Client: How does a binder grip a surface where greasy rings and backbone groups lie beside charged arginines? My target is a DUF11 domain-containing protein from Kitasatospora.

The target sequence: MSRESVRNTLVAAGAVMALAASAGAPSAAGLRATAAPVSDLRVERSDPAAAPPGGTTTVHASVSNGGPDRTASGFTVLVVLPPGVEAEGPFFPASCQVFPAAEPAGGEQVRCDFPAGLPPQRSATALVPLRLGPHVPAPGTLTGGRVQVTGPDDPDPSDNRRPFEIPVSAVS

The starting minibinder, our first reference: MRRVEVPLELSDGITESVVLEDDPDEPAVSWIWVYDLYFEFVPDPLERGRFLVAISRDGDVEERRLTREDAVALLREVAAR

In silico complex, binder last:
């Protein structure tokens, strides 16, 4: 199934919201000063369940909105996997795409986009199933994983990135 | 006929809208936040007129396979809460 043509099926609703934003051109500086939404996106740390070498587990990449406003723009959840594992899907949300490691010692990256609308005091979670390599050390811990969120609605970057580890259970 | 616009009136007076379409030439994933629920509608590649519907709240994800009519009914039911 192809996801490359998300046709903005919410474009009519999104166009209504965009019309409000584009109509903001006549707004004086005062409207911008008072109307700007403020959201506080925060990554919640959660280690996946343990898995043996060659086994599978799932990253639950959770992002909460501390508010006070619902997100007015889309935001991106980036999951960087530890080296020695690979993303294996199916992913949630549907926008999730896998990219190769950004650096030689790193792992694959999964980038998941959420649209605007996350209410205050609620969270959105990307689900990233993965497979551990057959030769990862066991028992042990795979390190180097992280989840981060980016979006224009978050003025406080200090809580938008968290590491995670994958426990590796003993081979039978 | 494969495209349905679903206007929703939420309890806070806000109006939202989502378009559900399963055009085999241009299949589209549709999504909408209704209150604290995130809905995602993926056209079923095997059965026209059906959607794989994911409903997420705070990280809990439920999936259902619904006809277009049932997906519209679900959205309206949730919006009316």
């Amino acid at each position: 199934m192809s996801r490359e043509s998300v046709r903005n099926t919410l474009v009519a609703a999104g166009a209504v919201m965009a019309l409000a934003a584009s109509a903001g051109a006549p707004s004086a500086a005062g409207l911008r000063a008072t109307a700007a939404p403020v959201s506080d996106l925060r990554v919640e740390r959660s280690d996946p369940a343990a898995a043996p070498p060659g086994g599978t587990t799932t990253v639950h990449a959770s992002v909460s909105n501390g508010g006070p406003d619902r997100t007015a723009s889309g935001f991106t959840v980036l999951v960087v996997l530890p080296p020695g594992v690979e993303a294996e899907g199916p992913f949630f949300p549907a926008s999730c795409q896998v990219f190769p490691a950004a650096e030689p010692a790193g792992g694959e990256q999964v980038r998941c986009d959420f649209p605007a609308g996350l209410p205050p005091q609620r969270s959105a979670t990307a689900l990233v199933p993965l497979r551990l390599g057959p030769h990862v050390p066991a028992p042990g811990t795979l390190t180097g994983g992280r989840v981060q969120v980016t979006g224009p609605d978050d003025p406080d970057p200090s809580d938008n990135r968290r590491p995670f580890e994958i426990p590796v259970s003993a081979v039978s | 006929m494969r495209r349905v616009e679903v206007p929703l009136e939420l309890s806070d007076g806000i109006t939202e809208s989502v378009v559900l379409e399963d055009d085999p030439d241009e299949p589209a994933v549709s999504w909408i936040w209704v209150y604290d629920l995130y809905f995602e509608f993926v056209p079923d590649p095997l059965e026209r007129g059906r959607f794989l519907v994911a409903i997420s709240r705070d990280g809990d994800v439920e999936e259902r396979r619904l006809t277009r009519e049932d997906a519209v009914a679900l959205l309206r039911e949730v919006a009316a809460r």

Consultant: Nonpolar patches generally want close-fitting side chains, while polar groups need partners to replace water. Every structure and binding outcome here is computed, not measured.

Client: Consider V29G in the binder. Does it raise, lower or preserve predicted binding?

Consultant: Lowers it. This loop valine only grazes target R3, V6, T9 and A94, yet with glycine no reliable pose emerges. The added backbone flexibility may matter more than those light contacts.

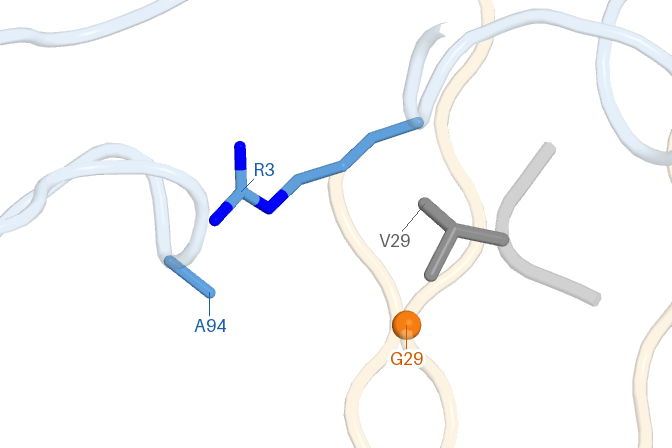
V29G near target R3 and A94, with the old side chain gray, the new orange and target residues blue, as in all close-ups. Only one of the repeated predictions is pictured each time, with dashes for its possible hydrogen bonds; the description keeps to bonds found in a majority of the models.

Client: True or false: D36Q with Y38E changes predicted binding very little.

Consultant: False; it deteriorates sharply, and the pose becomes uncertain. The binder's loop residue D36 forms a salt bridge with target R122, and its strand residue Y38 rests on F92 and P115. Losing an ion pair and putting charge against nonpolar rings could both hurt.

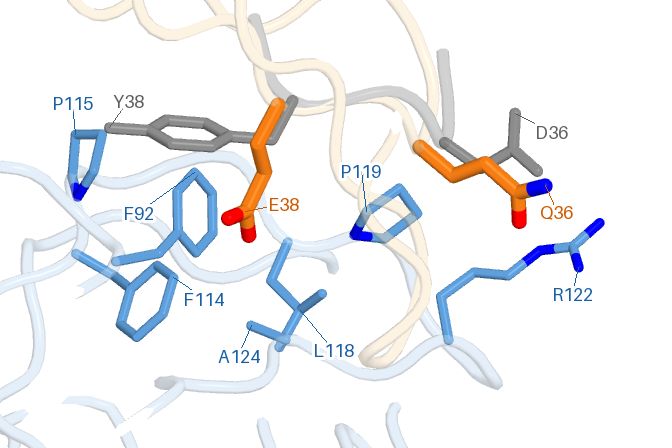
Y38E and D36Q laid onto the earlier pose, near target F92, P115 and R122.

Client: Does W33L make a better or a worse binder?

Consultant: A far worse one, with no dependable placement predicted. From the binder's third strand, W33 hydrogen-bonds to the backbone of target P115 and A116 and lies against G117, L118, P119 and A124. Leucine offers neither the broad ring nor its NH donor.

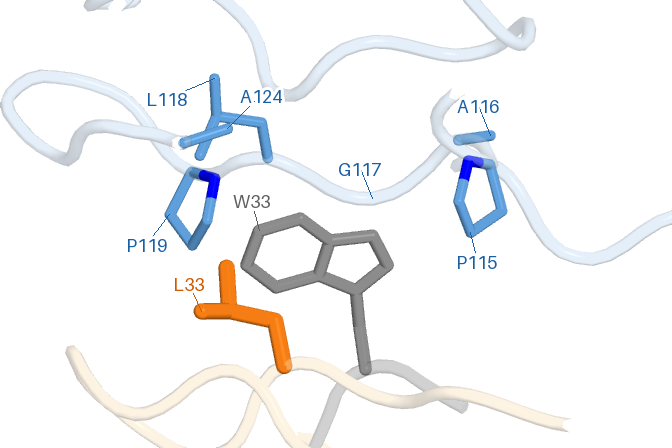
W33L beside target P115 to P119 and A124.

Client: Tighter or looser after V19Q with S56K?

Consultant: Much looser, by prediction, and the docking is unresolved. Both are strand positions: binder V19 touches target T9, and binder S56 meets F92. A long, charged lysine plausibly suits that phenyl ring poorly, but the glutamine may share the blame.

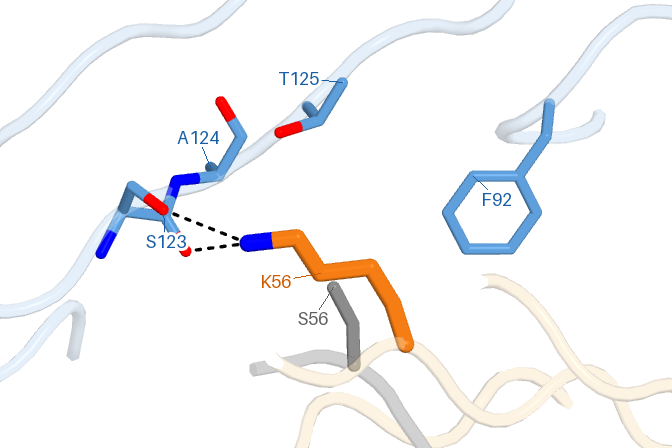
S56K near target F92, S123, A124 and T125.

Client: Consider D58E. Does predicted binding rise, fall or hold?

Consultant: It falls, leaving no trustworthy pose. The binder's loop aspartate pairs with target R122 and hydrogen-bonds to the backbone of S123. Glutamate keeps the charge but is longer, so reach seems to matter.

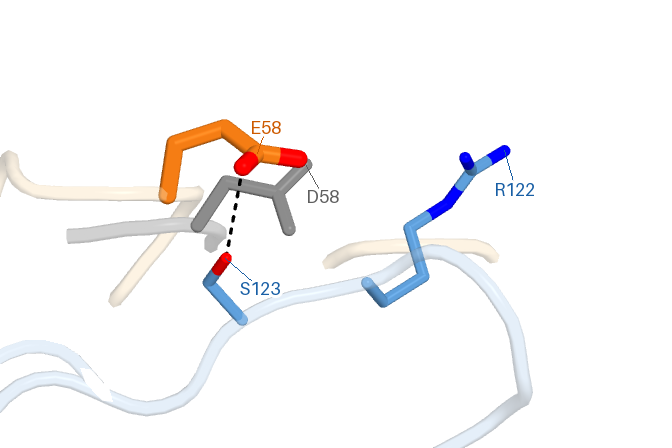
D58E beside target R122 and S123.

Client: True or false: W31S leaves predicted binding about the same.

Consultant: False; it improves greatly, and this variant becomes the reference. On the binder's third strand, W31 leans on target V6, L10 and P115, whereas serine just brushes P115. The binder shifts: its V29 settles against target A94, W33 against P115 and Y38 against P93. Meanwhile W33 gives up its A116 bond and P119 contact, and V61 leaves target L127. The bulky ring may have obstructed a better seating.

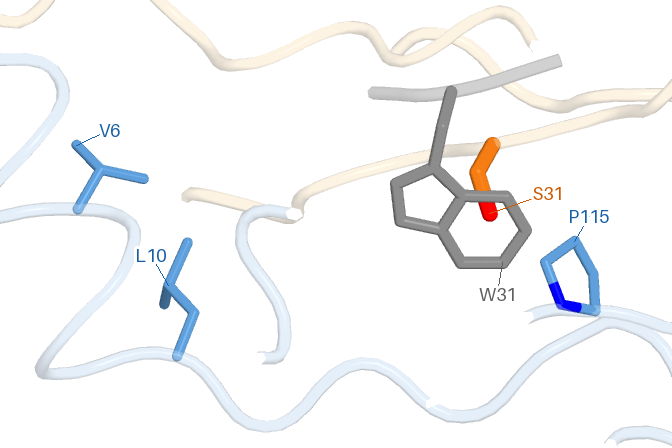
W31S near target V6, L10 and P115.

Client: Is the binder better or worse with D58Y?

Consultant: Far worse, the prediction says, with no settled arrangement. In the new reference, binder D58 hydrogen-bonds to both the backbone and side chain of target S123. Tyrosine is probably too large to reproduce that geometry.

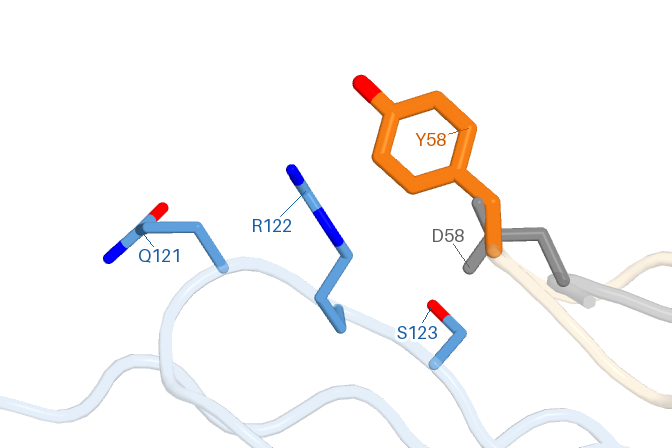
D58Y near target Q121, R122 and S123.

Client: Tighter or looser with D58L?

Consultant: Much looser in the model, again without a credible pose. Leucine is nearer aspartate's size, but its side chain cannot hydrogen-bond to target S123, suggesting that polarity matters too.

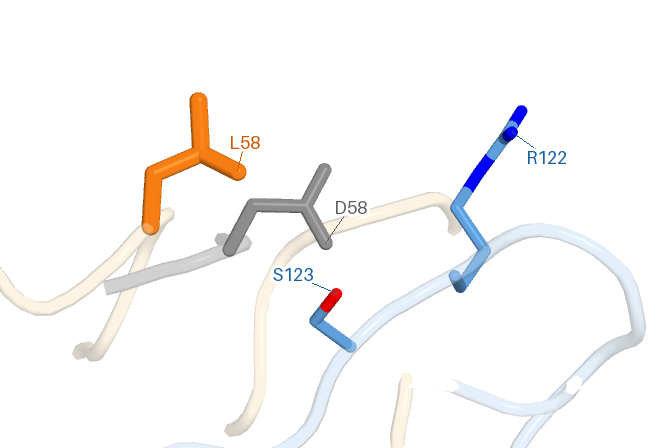
D58L beside target R122 and S123.

Client: Consider I14Y with S56A. What happens to predicted binding?

Consultant: It rises, and both mutations join the reference. The pose shifts, but these binder strand positions keep their target partners: R70 for 14, F92 for 56. Tyrosine can lay its ring along an arginine, and alanine offers F92 a small nonpolar surface. Either could account for the gain.

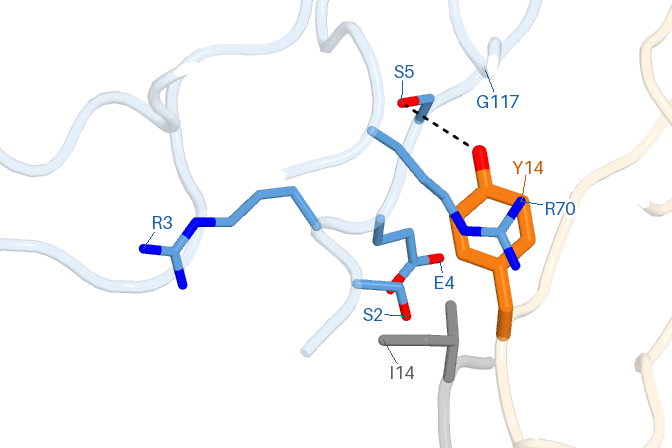
I14Y near target R70, G117 and S2 to S5.

Client: True or false: A54W makes little difference to predicted binding.

Consultant: False; it deteriorates badly. Alanine and tryptophan both touch target F92 from the binder's fifth strand, but the pose moves. I infer that there is too little room for a large ring.

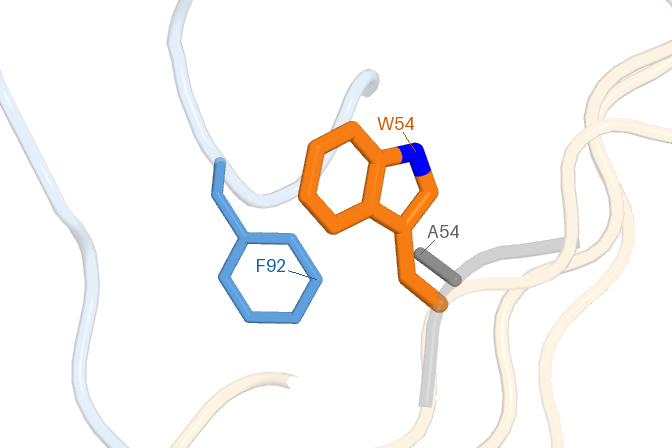
A54W against target F92.

Client: Would D12S give a better or a worse binder?

Consultant: A worse one, as computed. Binder D12, in a loop, makes a salt bridge with target R70. The binder shifts and serine finds no lasting partner, so the charge pair appears useful.

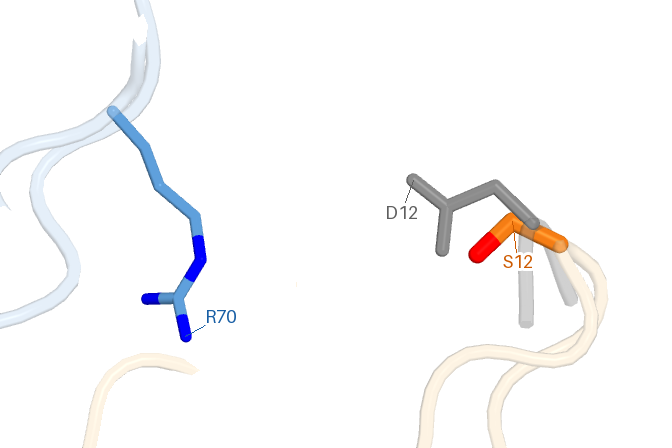
D12S near target R70.

Client: Tighter or looser after W33Q?

Consultant: Far looser is the prediction, with no convincing placement. Binder W33 now bonds to the backbone of target P115 and covers that residue, G117, L118 and A124. Glutamine can donate a hydrogen bond, yet fares badly as leucine does, which points to the broad ring itself.

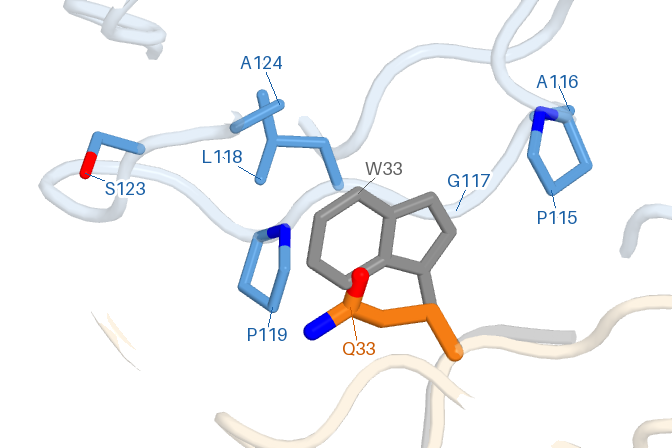
W33Q laid onto the earlier pose, near target P115, G117, L118 and A124.

Client: Consider V18I with E40V. Is predicted binding raised, lowered or preserved?

Consultant: Lowered a great deal. Binder strand position 18 has no steady hold on the target either way. E40, on the fourth strand, lies along target P93 and A94 and hydrogen-bonds to the A94 backbone; valine touches F92 instead. The pose moves, and binder D58 loses its S123 bond. The missing polar contacts are a likely cause, though V18I cannot be cleared.

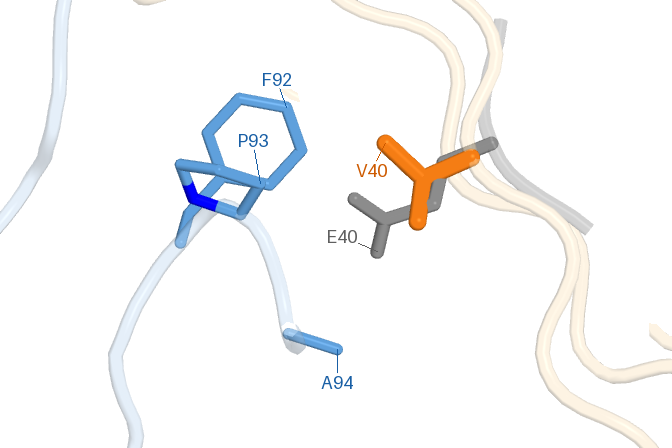
E40V near target F92, P93 and A94.

Client: True or false: L10V with D58A hardly alters predicted binding.

Consultant: False; it drops steeply. Binder position 10, on the first strand, skims target R70 before and after. Position 58 trades its S123 hydrogen bond for one from its own backbone to T125. As the binder shifts, D12 loses its bridge to target R70 and S31 leaves P115. That fits a need for aspartate at 58, although L10V may contribute.

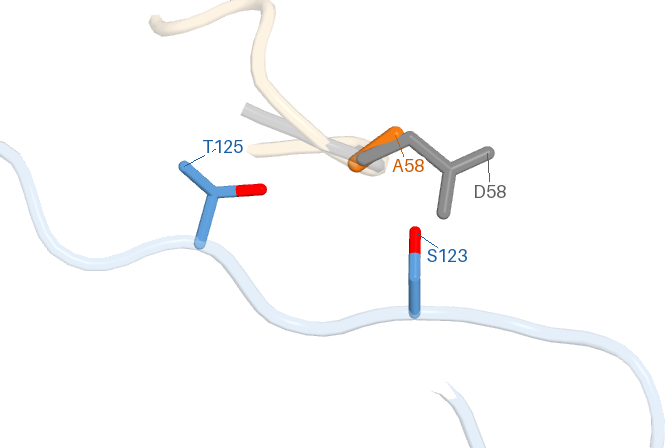
D58A near target S123 and T125, with the old binder laid onto the new pose.

Client: Better or worse with Y38L?

Consultant: Better, by prediction, so it enters the reference. Binder Y38 contacts target F92, P93, F114 and P115; leucine keeps all but P93. In the adjusted pose, binder E40 reaches F92, and D58 switches its hydrogen bond from S123 to T125. A compact hydrophobe seems to suit this patch, which also fits the poor showing of the variant with glutamate here.

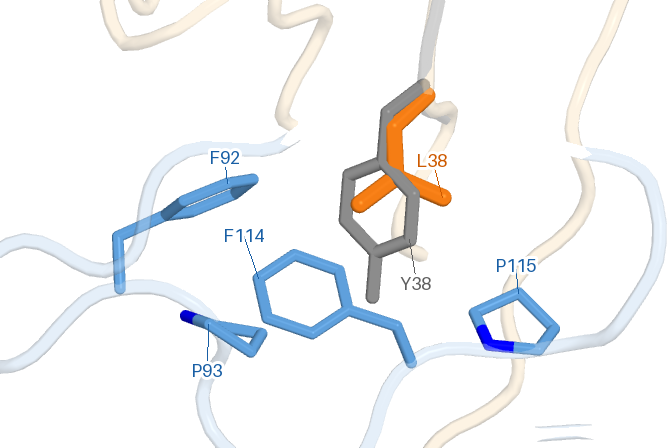
Y38L among target F92, P93, F114 and P115.

Client: Tighter or looser after L46D?

Consultant: Neither, really; predicted binding is comparable, and the reference stays. The pose shifts, but neither side chain in this binder loop consistently meets the target.

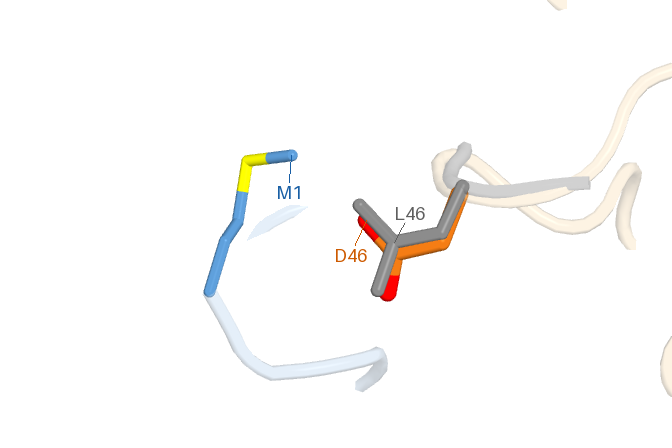
L46D and target M1, with the old binder laid onto the new pose.

Client: Which design is best overall?

Consultant: The one carrying I14Y, W31S, Y38L and S56A. It is predicted to bind far better than the start, through a confidently modelled interface.

Its sequence: MRRVEVPLELSDGYTESVVLEDDPDEPAVSSIWVYDLLFEFVPDPLERGRFLVAIARDGDVEERRLTREDAVALLREVAAR

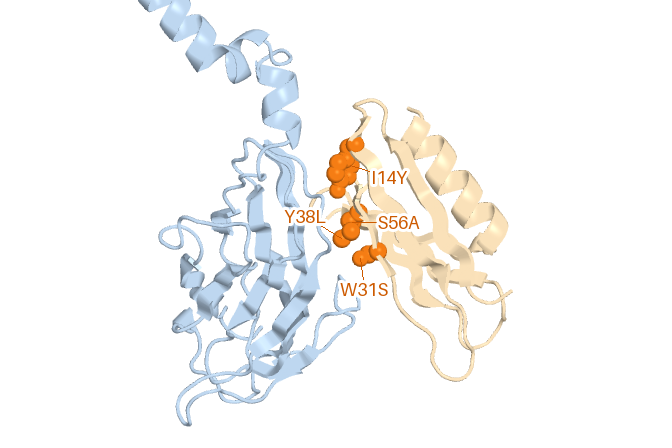
The final complex, with the target pale blue, the binder pale orange and side chains that differ from the start as orange spheres.

Client: So what does this target want from a binder?

Consultant: The predictions favor tryptophan at binder position 33, covering the target's P115 to L118 loop and bonding to its backbone, with a small serine nearby at 31. Around target F92 they favor compact nonpolar side chains: L38, A54 and A56, alongside V61. Polar contacts border that patch, with binder E40 bonding to the A94 backbone and a short aspartate at 58 reaching T125. Binder D36 rests against target R122, while D12 and Y14 meet R70. Support for Y14, D36, E40 and A56 comes only from paired mutations, and V61 is untested.

The same predictions argue against tryptophan at 31 or 54, glycine at 29, giving up W33 or the aspartates at 12 and 58, and probably charged side chains at 38 or 56, facing F92.